Scientist: The target is the transcriptional regulator MraZ from an Armatimonadota bacterium: MFIGEYEHSLDDKGRIVLPIKFRYSLGEKFYITKGLHGCLFIFPEPEWTKFNQSLSEQPVVNLDATRLQRFFSASAFEVTTDSQNRLAIPAVLRKYAKIEDQAVVVGAANRVEVWNPELWEAVNSDISPEEIAASAQALGLSGSNGAPVV

The starting design is a 92-residue minibinder: NEVAIMTRVSIGEAKETVPRIREMVANGDPDLLEGIKAFIRYVKAQMVFARKAIAEAKKEKNPELRAELISLLKELFGLLFEQYQILKKANQ

Modelled complex:
Amino acid sequence: MFIGEYEHSLDDKGRIVLPIKFRYSLGEKFYITKGLHGCLFIFPEPEWTKFNQSLSEQPVVNLDATRLQRFFSASAFEVTTDSQNRLAIPAVLRKYAKIEDQAVVVGAANRVEVWNPELWEAVNSDISPEEIAASAQALGLSGSNGAPVV
Amino acid sequence: NEVAIMTRVSIGEAKETVPRIREMVANGDPDLLEGIKAFIRYVKAQMVFARKAIAEAKKEKNPELRAELISLLKELFGLLFEQYQILKKANQ
Repeated sequence: MFIGEYEHSLDDKGRIVLPIKFRYSLGEKFYITKGLHGCLFIFPEPEWTKFNQSLSEQPVVNLDATRLQRFFSASAFEVTTDSQNRLAIPAVLRKYAKIEDQAVVVGAANRVEVWNPELWEAVNSDISPEEIAASAQALGLSGSNGAPVV
Repeated sequence: NEVAIMTRVSIGEAKETVPRIREMVANGDPDLLEGIKAFIRYVKAQMVFARKAIAEAKKEKNPELRAELISLLKELFGLLFEQYQILKKANQ
């Protein structure tokens, strides 16, 4: 399980230090690929396998599921960290995600995500407690006794 | 449709995380609060993407996709509500 949010600089070779908590869960070999919404996805090998199986197991075969499988597989790199726990992010992926001198490394449960810092801030500023409550009301989800106001 | 597929996959992955968080509560795991907060943040991000996709489905006049996305957003709210209940109990 990956948790937390860490902002780090990249060096002139496009390397970023990974959080130590994430290294133990990633293992020696892991995969980096294009993510949705302009981020990067990083998967441990078992989670990469499960993720691809989940896409292929869609109840109805459709063009969107096949397109997603090709999107992730075509852009995937098998990677490892160096002796200083740094990951060299492939240049094509840095261009896709608009990652230059800084990135946010985000724990996303079963994967790690790497974001442009401004894009990540924009995503997190889009939901306030007031907007969560408004969305809950619009969906017909009333608050319950003892629950947070959402 | 790509957001809907990814949202469904992400919900499945998030549901696998729930037993791990319950185990942390049962064992008194010192990382419990950080784990719950990280999961809440992750679910909130998925809700942002779903809400934006709902608006786009409305603009494209695709009521079937919009209804599917609204259903998925309700599932995300359910996951969020469960995590807040765990967090509230952990602070007692």

What does the site look like?

Colleague: The binder's three helices meet hydrophobic target residues such as L36, F51, L68, W120, I132 and L139, interspersed with charged ones such as E5, D64 and R111. All structures and binding effects here are computed, not measured.

Scientist: Would N1E, at the binder's N-terminus, strengthen its grip?

Colleague: No, it is predicted to weaken it. N1 rests against target D64, whereas the variant cannot be placed reliably. A negative glutamate may repel that aspartate.

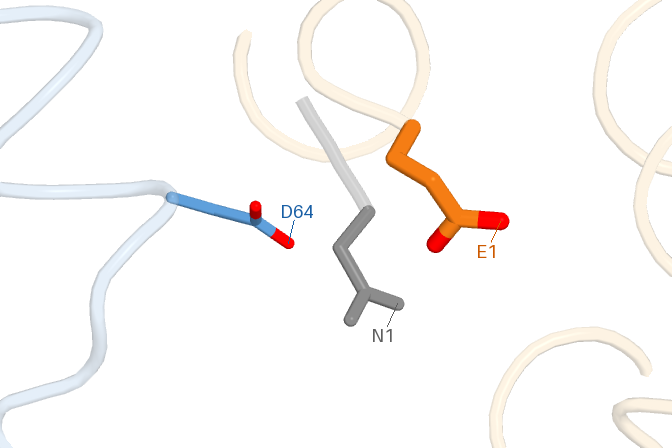
N1E laid onto the parent's pose near D64, with the old side chain gray, the new one orange and target residues blue. Throughout, dashed lines are the polar contacts of just the one model drawn; the description keeps to bonds found in a majority of the models.

Scientist: How does N1S compare with the parent?

Colleague: It is predicted to outperform it, and becomes the parent. Where asparagine simply touched target D64, serine makes a backbone hydrogen bond to it. A small, neutral residue may let the terminus settle there.

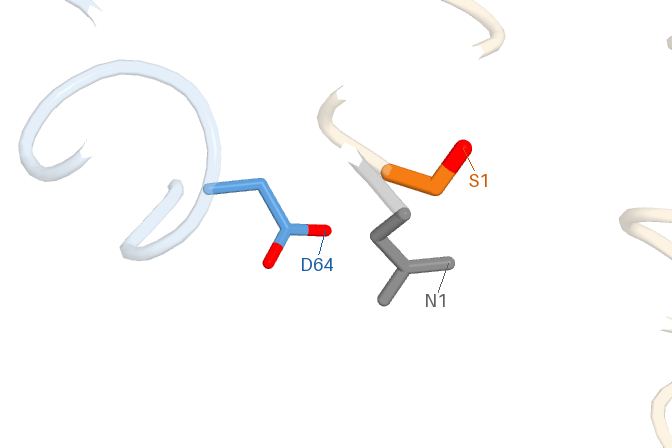
N1S beside target D64.

Scientist: Would Y84F, in helix 3, help or hurt?

Colleague: Hurt, by prediction. Y84 lies against target V150, and the variant has no dependable pose. Only a hydroxyl is removed, and that contact does not explain why it matters.

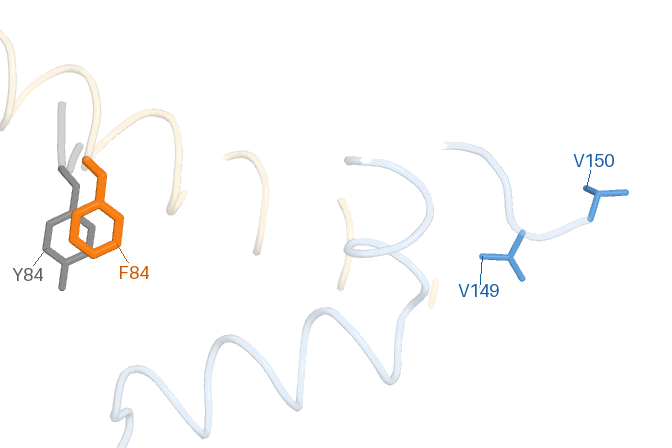
Y84F with target V149 and V150.

Scientist: How does E13R, in helix 1, affect affinity?

Colleague: It probably lowers it, in the model. E13 forms a salt bridge with target R111, while the variant's placement is uncertain. Reversing the charge presumably turns attraction into repulsion.

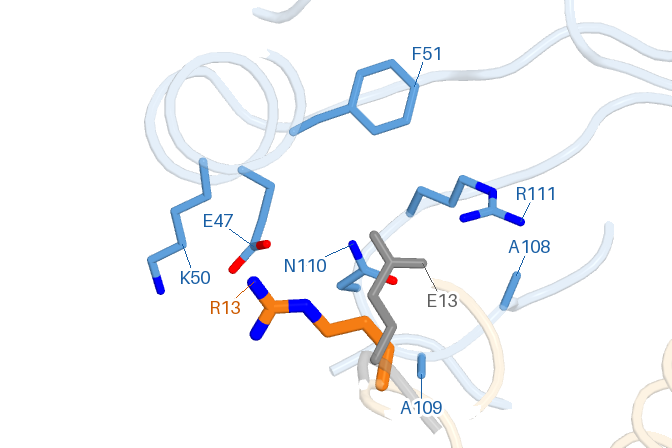
E13R among target residues including K50, N110 and R111.

Scientist: Is E16A, a turn further along, bad news for binding?

Colleague: Yes, the prediction is worse. E16 hydrogen-bonds to target N110, which alanine's methyl group cannot do. That loss may be the cause, though no trustworthy pose emerges to confirm it.

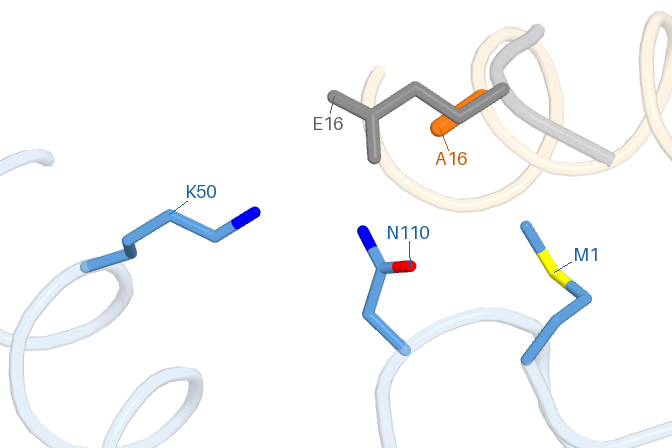
E16A laid onto the parent's pose, with target M1, K50 and N110.

Scientist: Would R41M, in helix 2, tighten the hold?

Colleague: No, it is expected to loosen it. R41 touches target N124 and forms salt bridges with E5 and E121. The variant's pose is unresolved, but methionine offers length without charge, so the acidic pair likely loses its partner.

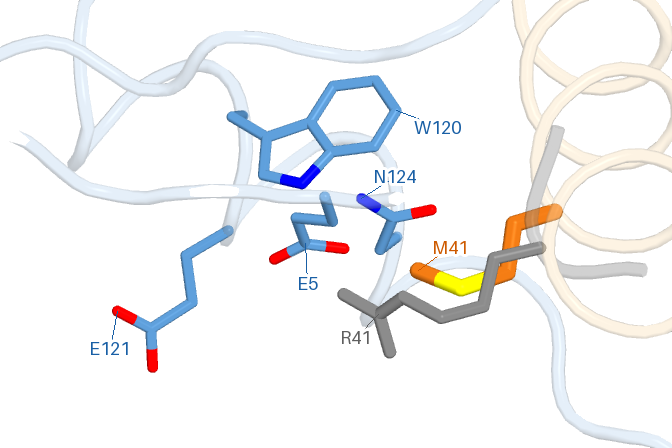
R41M with target E5, W120, E121 and N124.

Scientist: How does E34D, also in helix 2, measure up?

Colleague: It is predicted to beat the parent, and is carried forward alongside N1S. The side chain shortens and keeps its charge. Neither version makes lasting contact with the target, so the contacts leave the gain unexplained.

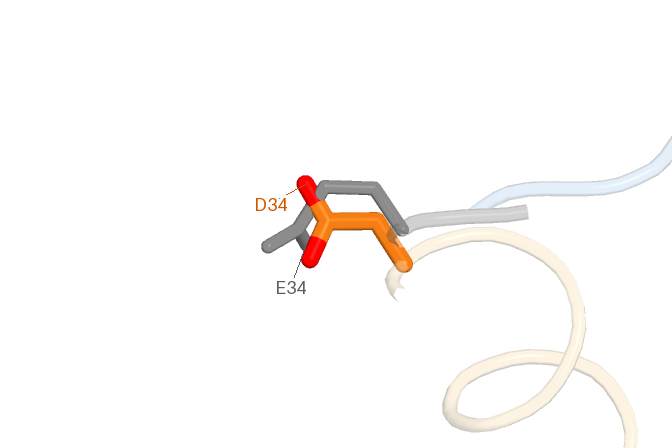
E34D, with no target residue close enough to be drawn.

Scientist: Does R20E, in helix 1, help or hurt?

Colleague: It hurts predicted binding. Both side chains touch target M1, and the variant even adds contacts from binder E16, Y42 and K44 to target K50, E113 and I127, respectively. The charge reversal may be responsible, but the contacts don't show how.

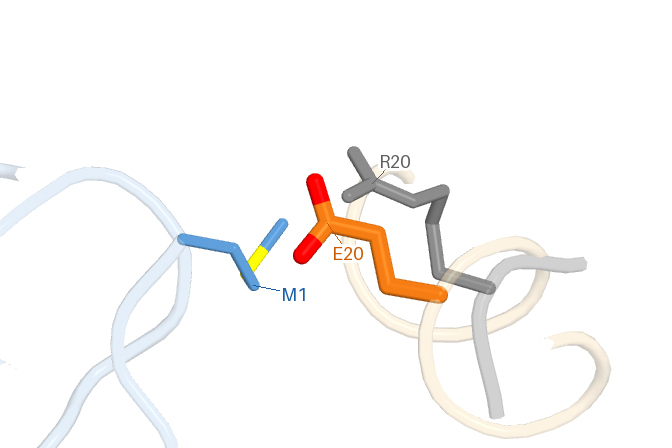
R20E beside target M1.

Scientist: What does Q46E, in helix 2, do to affinity?

Colleague: Predicted affinity falls sharply. Q46 has no persistent target partner, and the variant cannot be positioned with confidence. The shape hardly differs, so the added charge is the suspect, though no contact accounts for it.

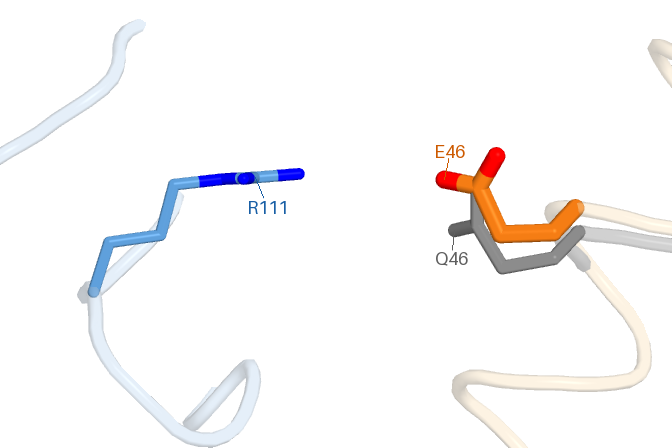
Q46E with target R111.

Scientist: Is K52T, further along that helix, bad news?

Colleague: Yes, predicted binding declines. Neither residue consistently touches the target, but binder V48 loses contact with target D126. Threonine is branched near the backbone and suits helices less well, which might disturb this stretch.

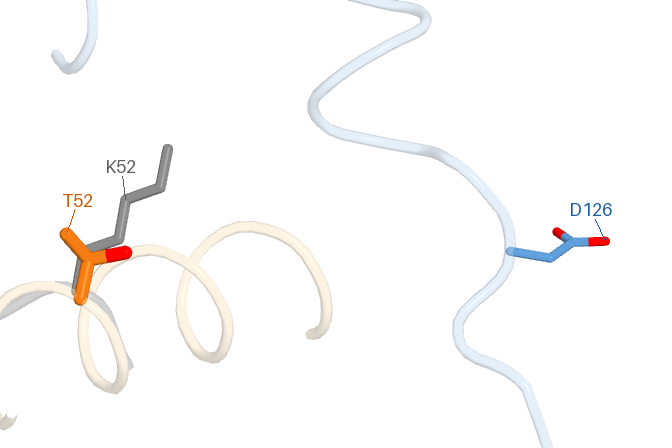
K52T with target D126.

Scientist: Would R20K strengthen the grip?

Colleague: No, predicted binding stays roughly level, and the parent keeps arginine. Lysine still touches target M1, and binder K44 picks up target I127. Together with R20E, this suggests that either positive side chain suits the position better than a negative one.

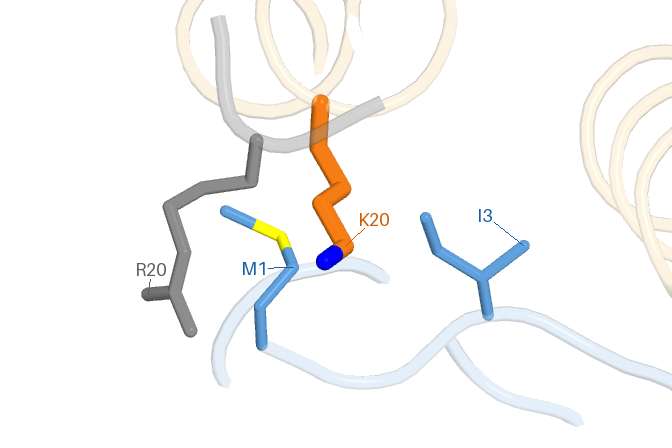
R20K with target M1 and I3.

Scientist: How does A45L, in helix 2, fare against the parent?

Colleague: It underperforms in the prediction. Alanine nestles against target W120; leucine meets V123 and I127 instead, and the binder shifts. Binder V9, R20 and K44 gain contacts, while M6, T17 and A38 lose target F41, I3 and G4, respectively. The space beside W120 seems too tight for leucine.

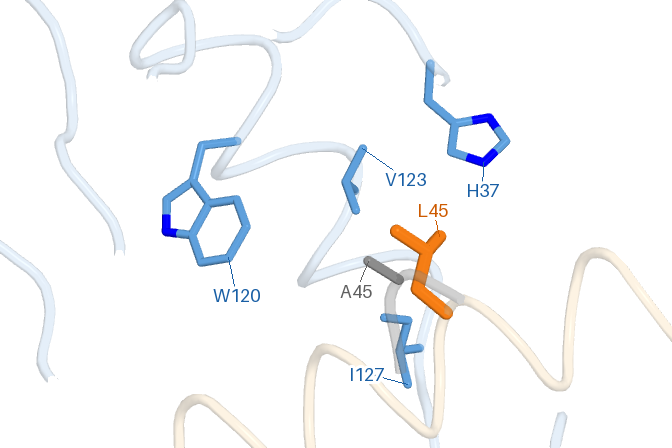
A45L with target H37, W120, V123 and I127.

Scientist: Would R41G help or hurt?

Colleague: Hurt, and badly, by prediction. No reliable pose emerges, and glycine has no side chain to bridge target E5 and E121 or touch N124. It may also destabilize the helix, which would fit its faring worse than methionine.

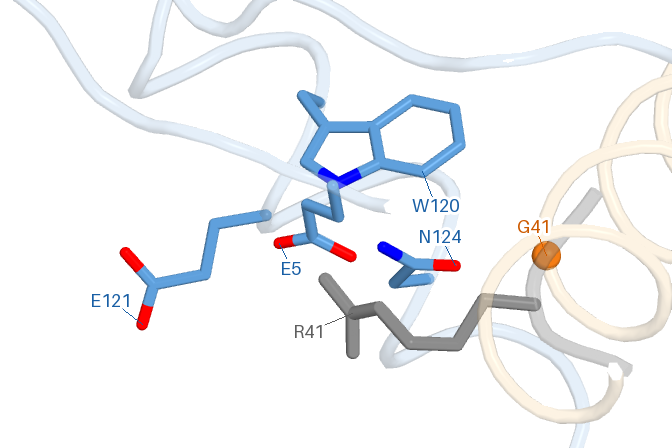
R41G with target E5, W120, E121 and N124.

Scientist: How does F49I, in helix 2, alter affinity?

Colleague: The model has it dropping steeply. F49 fits against target H37, W115 and V123, while the variant's position is in doubt. Isoleucine is hydrophobic too, but probably cannot replace a broad, flat ring among these aromatic neighbors.

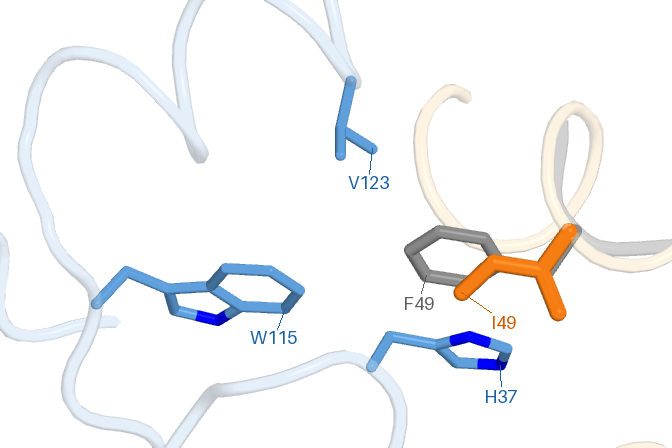
F49I with target H37, W115 and V123.

Scientist: Is D31E, early in helix 2, bad news?

Colleague: It is neither good nor bad for predicted binding, so aspartate stays. Both residues form a salt bridge with target K21, whose flexible side chain can presumably accommodate either length.

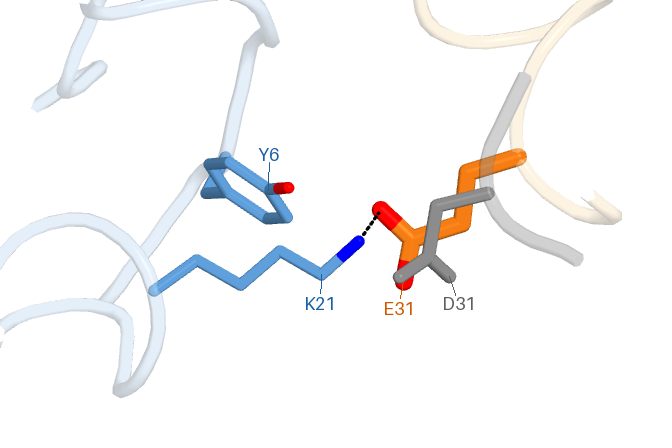
D31E with target Y6 and K21.

Scientist: Would S10L, in helix 1, strengthen the interaction?

Colleague: Yes, predicted binding improves greatly, and this becomes the parent. Serine only grazes target R111, whereas leucine reaches L36, plausibly burying more hydrophobic surface.

The binder also shifts, which may contribute. Its V9 meets target S54, E13 hydrogen-bonds to N110, and E16 forms a salt bridge with K50. Meanwhile its M6, T17 and R41 give up packing against target F41, I3 and E5, respectively.

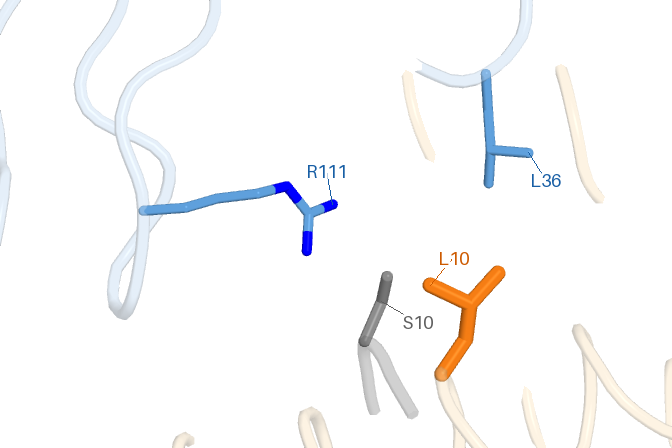
S10L with target L36 and R111.

Scientist: How does R8G, in the same helix, compare?

Colleague: It is predicted to roughly match the parent, so arginine stays. R8 leans against target P59, and glycine keeps no regular contact, suggesting that this interaction contributes little.

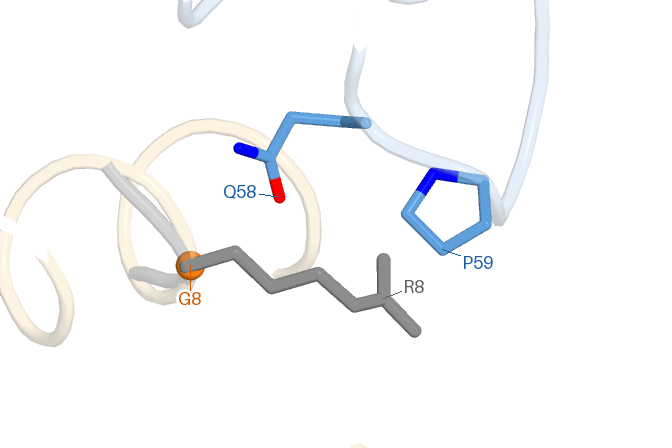
R8G with target Q58 and P59.

Scientist: Which design is best overall?

Colleague: The one carrying N1S/S10L/E34D, which is predicted to bind far better than the start and has a confidently modelled interface: SEVAIMTRVLIGEAKETVPRIREMVANGDPDLLDGIKAFIRYVKAQMVFARKAIAEAKKEKNPELRAELISLLKELFGLLFEQYQILKKANQ

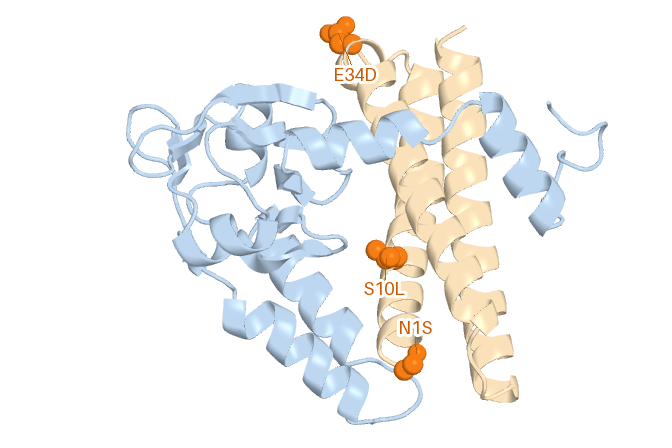
The final complex, with the target pale blue, the binder pale orange and side chains that differ from the start as orange spheres.

Scientist: So what does this target want from a binder?

Colleague: The predictions favor hydrophobic side chains of the right size and shape: leucine at binder position 10 against target L36, a small residue at 45 against W120, and an aromatic ring at 49 against H37 and W115. Binder I5, M6, Y42 and F77 also make extensive contacts, though no variant tests them.

They also favor complementary charges: arginine at binder position 41 for target E5 and E121, glutamates at 13 and 16 for R111, N110 and K50, and either acid at 31 for K21. Serine suits position 1, beside target D64. For less clear reasons, they prefer arginine or lysine at 20, aspartate at 34, lysine at 52 and tyrosine at 84.

The changes to avoid, on these predictions, are a negative charge at binder position 1, 20 or 46, a positive one at 13, and extra bulk at 45. Above all, they argue against glycine at 41, glutamate at 46 and isoleucine at 49.